Sidechains at a nanobody's interface with a LexA family protein

The starting design is a nanobody that rests all three of its CDR loops against a largely helical patch of its target, a LexA family protein from Streptomyces.

Target sequence: MRQNSNKISTGVTANHRVEYLTSRQEEILRYIRLAITDQGDAPTVAEIAEQVGLRPSSVHYQLCELETKGAIVRAPGRARGIRLT

Starting nanobody: EVQLVESGGGVVQPGGSLRLSCAASGFISRIANWYWYRQAAGIERELIASITFFGYTNYVDSVKGRFTISRDNSENTMYLQMNSLRAEDTGLYYCARGPAKLRGGRPVPDYWGQGTLVTVSS

Here is the predicted structure of the unmutated complex.
């Protein structure tokens, strides 16, 4: 099983703080974008867990981090409730 | 139309090696996983290895340390390097690709190859 823990910026904007995504968070965000683009629907936690080789609890943690960093929002009570900002 | 074509099967002695390939044509979601299954005579097809879009792999215990799955996204191709082959590895090897969506918590591949025969015999 392969992991990459390098930190990566979420983006560059003039006169703004740069927020960092870990390599894992960038993978998850990219997967969410590709799932929406290619399949028309957001992935579930279980699907993310399989795709990136994490336990579901670790995926929940990473999704909380992505939400705190403003990269996603989540609709409560929906298995496919992740949306890109 | 999606097609999966396996190649690389053959006859090999115990302890030998083979490298299987699977090439896909047609449109498949970029995030679909790749799978290798095998089927011995009289036994149902079993999943033996998988690899995700990001390169995370899983293997059944019977092949761990001997088989290596890999993928080349630029050529839409997957490989299975099989080392230290045993007589019990004899069977028909199928590549498969499934949707990214799980059904009942397990993969259910949508697309299957026709299989390539591996025979391990003295």
């Amino acid at each position: 099983m392969r992991q990459n823990s390098n930190k990566i910026s979420t983006g560059v904007t003039a006169n703004h703080r740069v927020e960092y995504l870990t390599s894992r968070q960038e993978e998850i965000l990219r997967y969410i974008r590709l799932a929406i683009t290619d399949q028309g629907d957001a992935p579930t936690v279980a699907e993310i867990a399989e795709q990136v080789g994490l336990r579901p609890s670790s995926v929940h943690y990473q999704l909380c981090e992505l939400e705190t960093k403003g990269a996603i929002v989540r609709a409560p009570g929906r298995a496919r409730g992740i949306r890109l900002t | 139309e999606v097609q999966l074509v396996e190649s690389g099967g053959g006859v090999v002695q115990p302890g030998g090696s083979l490298r299987l390939s699977c090439a896909a044509s047609g449109f498949i979601s970029r995030i679909a996983n790749w799978y290798w299954y095998r089927q011995a005579a009289g036994i149902e097809r079993e999943l033996i290895a998988s690899i995700t879009f990001f390169g995370y792999t899983n293997y059944v215990d019977s092949v761990k340390g001997r088989f290596t799955i890999s993928r080349d996204n630029s050529e839409n191709t997957m490989y299975l390097q099989m080392n230290s082959l045993r007589a019990e590895d004899t069977g028909l090897y199928y590549c498969a690709r499934g949707p990214a969506k799980l059904r009942g918590g397990r993969p259910v591949p949508d697309y299957w190859g026709q299989g390539t025969l591996v025979t391990v015999s003295s």

Residues are numbered sequentially along each chain, not by an antibody scheme. In CDR1, binder R30 forms a salt bridge with target D38, and binder I31 lies against target Y31, L34, A35 and Q39. CDR2 sets F53 and F54 against the same helix, while binder N33 and T52 hydrogen bond to target Q51. In CDR3, K101 and L102 meet the area around target E47.

Every structure and binding outcome here is a prediction drawn from a modelled interface, not a measurement. Each mutant is made from the running best, initially the starting design.

Problem: What does F54E, in CDR2, do?

Solution: The predicted effect is strongly negative. F54 lies among target E27, R30, Y31, Q51 and V52, and with glutamate there the model finds no reliable pose. Losing a nonpolar surface and placing an acid near target E27 probably both hurt. The starting design stays.

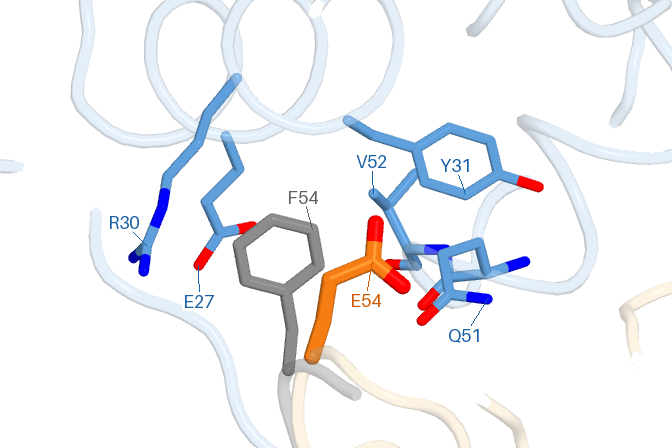
F54E laid onto the earlier pose, with the old side chain gray, the new one orange, and target E27, R30, Y31, Q51 and V52 blue. These views use one predicted model apiece and draw its polar contacts as dashes; the text follows the consensus of the predictions, so the two can differ.

Problem: How does K101R, in CDR3, fare?

Solution: The mutant is more likely to bind, by the model, and becomes the running best. Lysine makes a salt bridge with target D41. Arginine pairs with target E47 instead, and hydrogen bonds to target Q39 and the backbone of target D41 and A42. Both sit near the like charge of target R80, so the gain plausibly comes from arginine's wider spread of hydrogen bond donors.

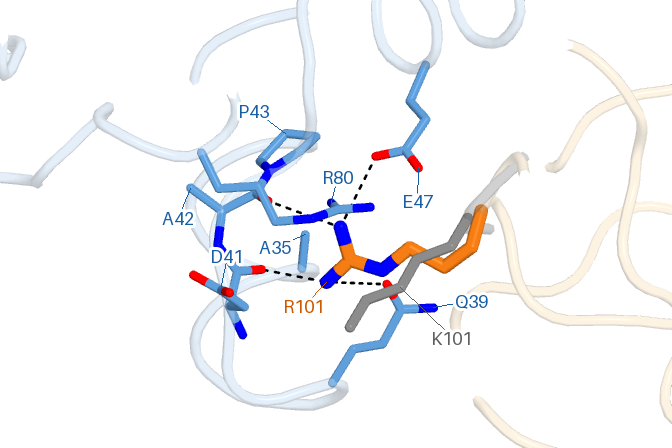
K101R with target Q39, D41, A42, E47 and R80.

Problem: What follows from F54L, in CDR2?

Solution: The predicted effect is positive, and L54 is carried forward. Leucine keeps the contacts with target E27 and Q51 but gives up those with target R30 and Y31. Meanwhile, binder T52 gains a hydrogen bond to target Q51, and binder F53 settles against that residue. A smaller side chain that is still nonpolar may let the loop seat better.

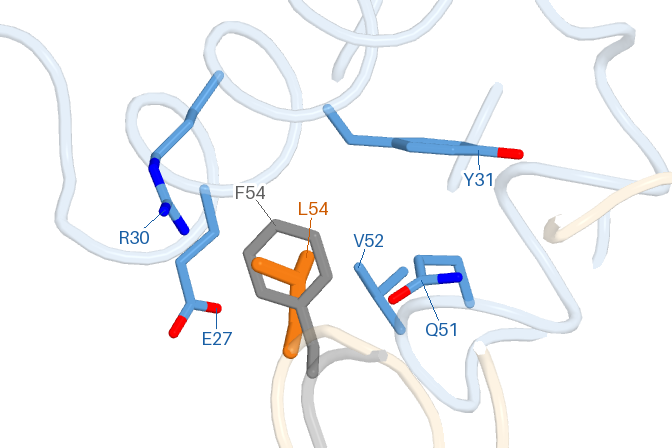
F54L among target E27, R30, Y31, Q51 and V52.

Problem: What comes of A32N, in CDR1?

Solution: By the model, binding becomes more likely, so N32 joins the running best. Neither residue makes steady contact with the target, leaving no direct explanation. Elsewhere, binder F53 gains target Y31 and the backbone of binder P99 bonds to target Q39, while binder L54 loses its backbone bond to target Q51.

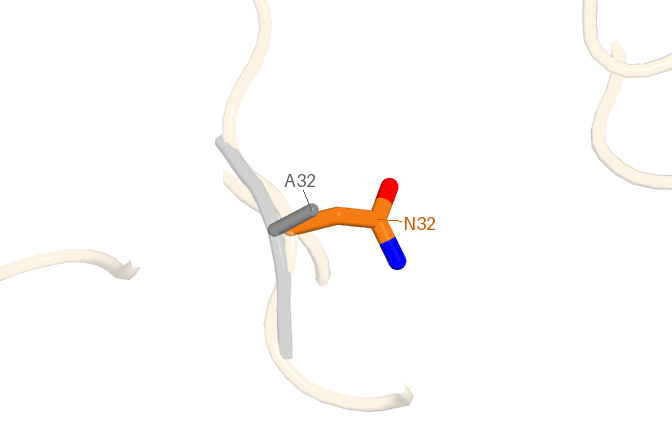
A32N, with no target residue near enough to draw.

Problem: How does the design respond to F53A, in CDR2?

Solution: It is far less likely to bind, by the model, and F53 stays. The phenyl ring rests on target Y31, L34 and Q51, whereas alanine only grazes Q51. Hydrogen bonds from binder T52 and P99 also go. A methyl group seems too small to cover this part of the helix.

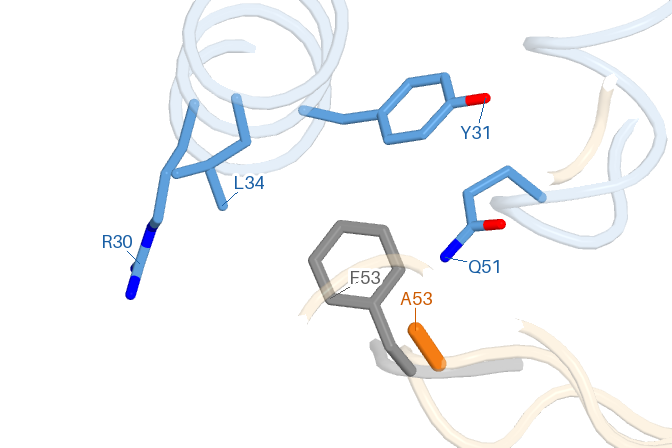
F53A beside target R30, Y31, L34 and Q51.

Problem: What happens with R30P in CDR1 and A100F in CDR3 together?

Solution: The pair has a strongly negative predicted effect, and neither is kept. Binder R30 touches target L34 and pairs with target D38, while proline makes no lasting contact. Binder A100 lies against target Y31 and bonds to it through the backbone, but phenylalanine meets target E47 instead. Either substitution could account for the loss.

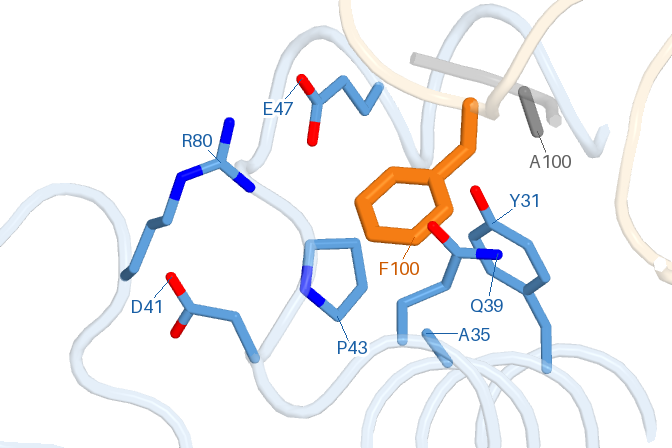
A100F with nearby target residues, including Y31, Q39 and E47.

Problem: Where does F53V, in CDR2, lead?

Solution: The model makes binding far less likely, so the running best is unchanged. No dependable pose emerges to compare with the ring's contacts at target Y31, L34 and Q51. Valine is nonpolar but short and branched, which suggests that this position needs reach or a flat face as well as hydrophobicity.

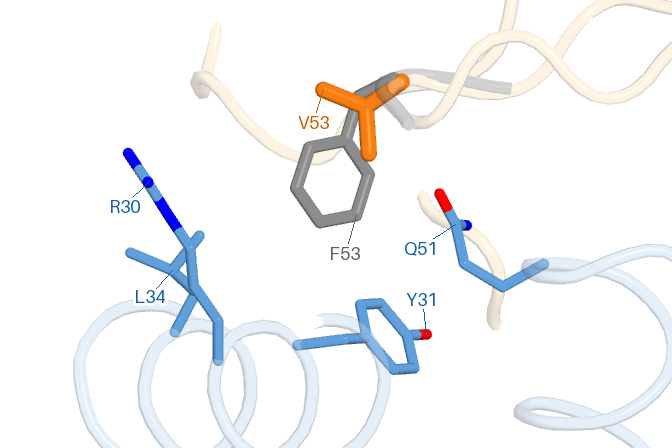
F53V with target R30, Y31, L34 and Q51.

Problem: What about L54F in CDR2 combined with R101H in CDR3?

Solution: The predicted effect is strongly negative, and L54 and R101 remain. Phenylalanine adds target Y31 to leucine's contacts, but neighbouring binder F53 loses target Y31 and Q51, perhaps through crowding. Histidine hydrogen bonds to target Q39, while arginine only brushes target Q39 and E47 in this model of the running best. The two substitutions' shares of the loss cannot be separated.

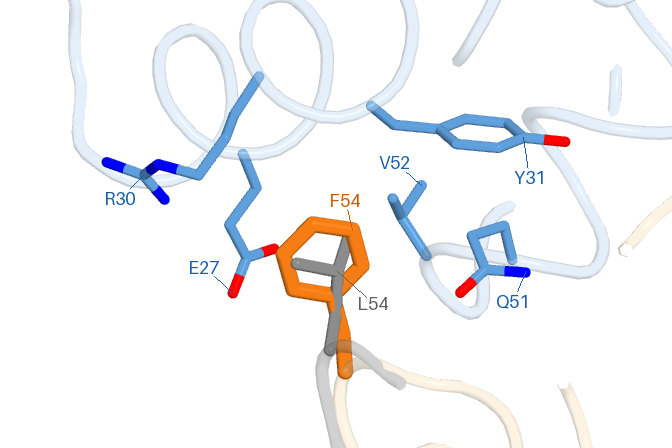
L54F among target E27, R30, Y31, Q51 and V52.

Problem: What does N58K, in CDR2, do?

Solution: The predicted effect is about neutral, and the mutant is set aside. Asparagine has no steady partner on the target, whereas lysine reaches target E50 to form a salt bridge. Losses elsewhere may offset it, including the hydrogen bonds from binder T52 to target Q51 and from binder Y56 to target R24.

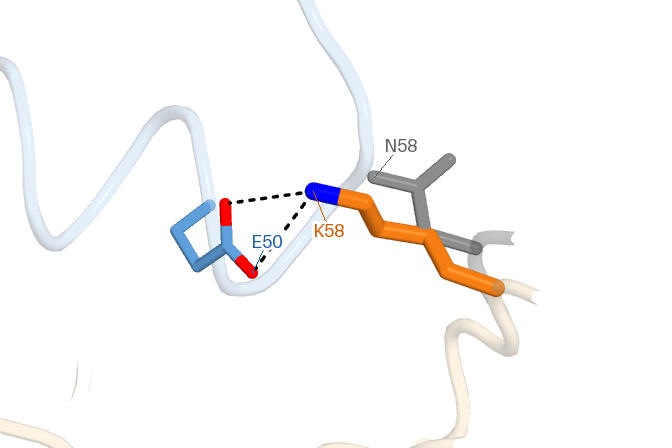
N58K beside target E50.

Problem: How does L102Y, in CDR3, fare?

Solution: The mutant is about as likely to bind, by the model, so L102 stays. Both side chains lie against target A46, E47 and E50. Tyrosine adds a hydrogen bond to target E50 but lacks leucine's backbone bond to target E47, which looks like an even trade.

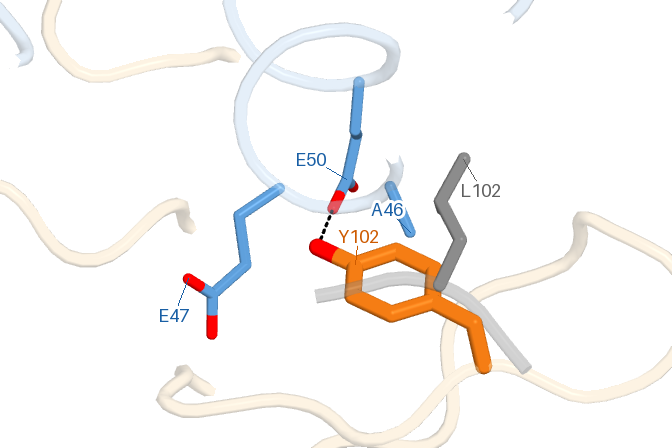
L102Y by target A46, E47 and E50, with the old binder laid onto the new pose.

Problem: What comes of A100E, in CDR3?

Solution: Its predicted effect is negative, and A100 is retained. Alanine's packing and backbone bond with target Y31 give way to a backbone bond with target Q39, and the nanobody shifts on the target. A longer, charged side chain may not fit where alanine does.

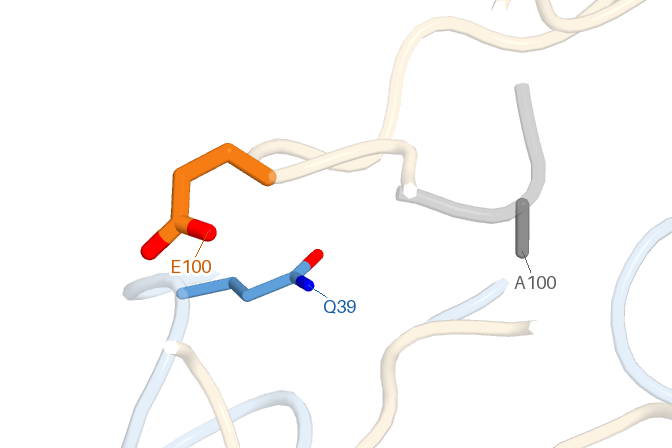
A100E by target Q39, with the old binder laid onto the new pose.

Problem: What happens with N58K in CDR2 and P107H in CDR3 together?

Solution: The predicted effect is positive, and both enter the running best. Lysine again supplies the salt bridge to target E50 that asparagine lacks. Proline scarcely reaches that glutamate, while histidine lies against it and hydrogen bonds to it. Since N58K alone is about neutral, the gain probably depends on H107, either by itself or in partnership with K58.

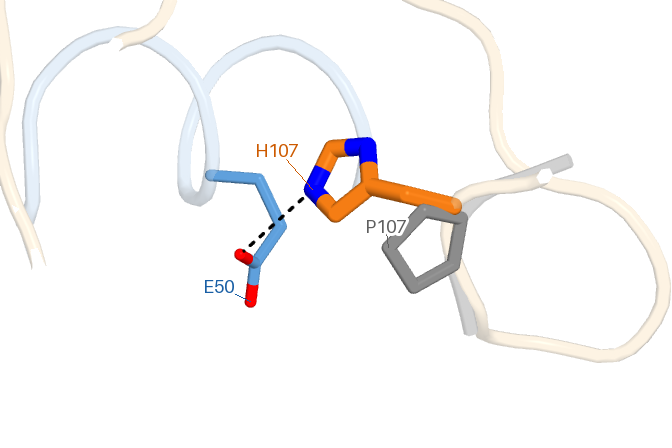
P107H beside target E50.

Problem: What follows from F53D, in CDR2?

Solution: Binding is far less likely, by the model, and the substitution is dropped. The ring now covers target R30, Y31 and L34, whereas aspartate only skims target Q51. Binder L54 also loses its hold on target Y31 and Q51. A short, charged group appears poorly suited to this largely nonpolar surface.

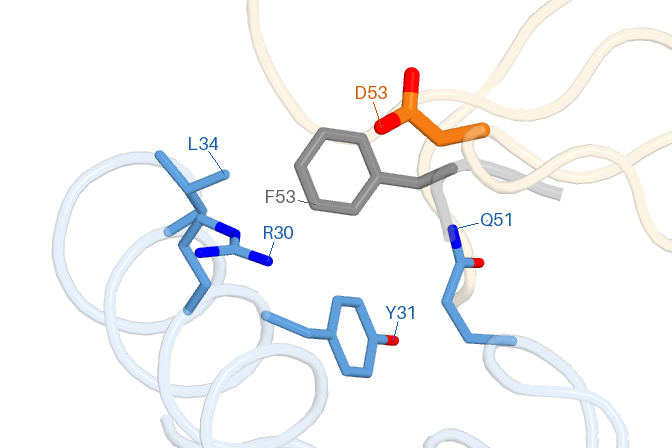
F53D with target R30, Y31, L34 and Q51.

Problem: How does the design respond to T52H, in CDR2?

Solution: The model predicts a strongly negative effect, so T52 stays. Threonine hydrogen bonds to the backbone of target Q51. Histidine still bonds to that residue, but the pose moves, and binder N33 and F53 lose their own bonds to it. The larger ring probably disrupts a close-fitting network.

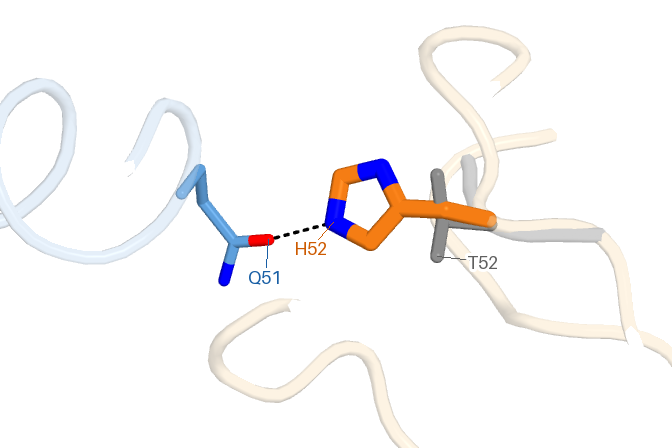
T52H by target Q51, with the old binder laid onto the new pose.

Problem: Where does F53Q, in CDR2, lead?

Solution: This mutant is much less likely to bind, by the model, and is not kept. Glutamine preserves the backbone bond to target Q51 but none of the ring's packing against target R30, Y31 and L34. That points to the packing as the main contribution of this position.

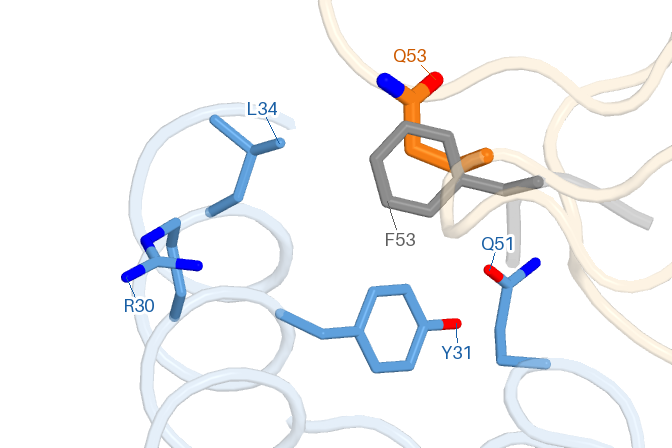
F53Q beside target R30, Y31, L34 and Q51.

Problem: What does R101V, in CDR3, do?

Solution: The predicted effect is negative, and R101 remains. Valine finds nonpolar contacts with target Y31 and A35, but it cannot make arginine's salt bridge to target E47 or its hydrogen bonds to target Q39, D41 and A42. The bridge from binder K58 to target E50 also disappears. The new packing apparently fails to repay those polar contacts.

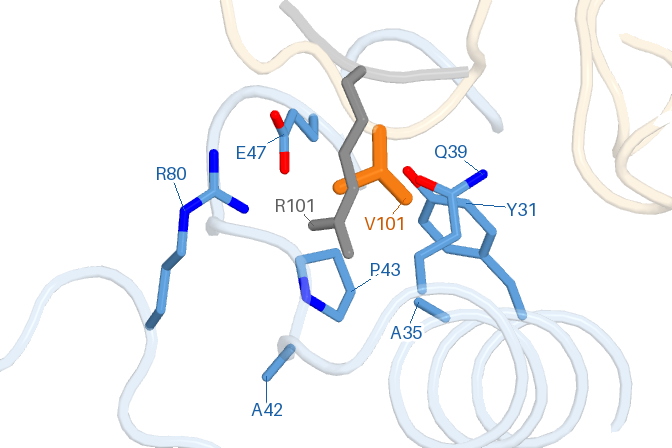
R101V with target residues including Y31, A35, Q39, A42 and E47.

The best design of the series carries A32N, F54L, N58K, K101R and P107H. By the model, it is far more likely to bind than the start, and its interface is predicted with confidence.

Final nanobody: EVQLVESGGGVVQPGGSLRLSCAASGFISRINNWYWYRQAAGIERELIASITFLGYTKYVDSVKGRFTISRDNSENTMYLQMNSLRAEDTGLYYCARGPARLRGGRHVPDYWGQGTLVTVSS

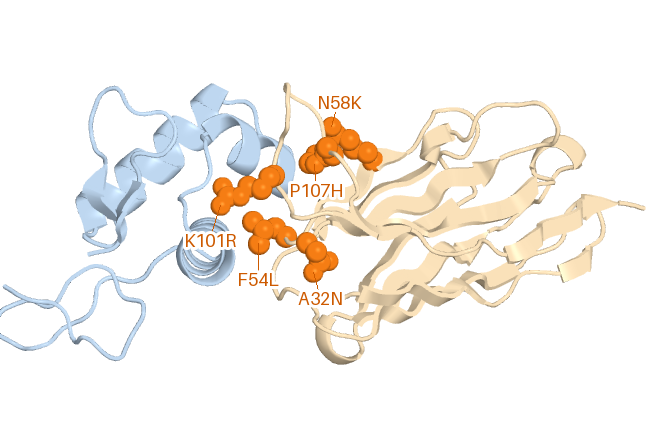
The whole final complex, with the target pale blue, the binder pale orange and the side chains that differ from the start as orange spheres.

The predictions favor a binder that covers target Y31 and L34 with nonpolar side chains and meets the surrounding acids with polar ones. Binder I31 and F53 supply that cover, with leucine preferred next door at position 54. Binder N33 and a compact T52 hold target Q51. Around them, binder R30 pairs with target D38, binder R101 links target E47 to Q39 and the adjoining loop, and binder K58 and H107 share target E50. In the binder, position 102 accepts leucine or tyrosine, and asparagine is favored at 32 for reasons the contacts leave unclear.

The predictions argue against small or polar replacements for binder F53, an acid at 54 or 100, a bulky histidine at 52, and a short nonpolar side chain at 101.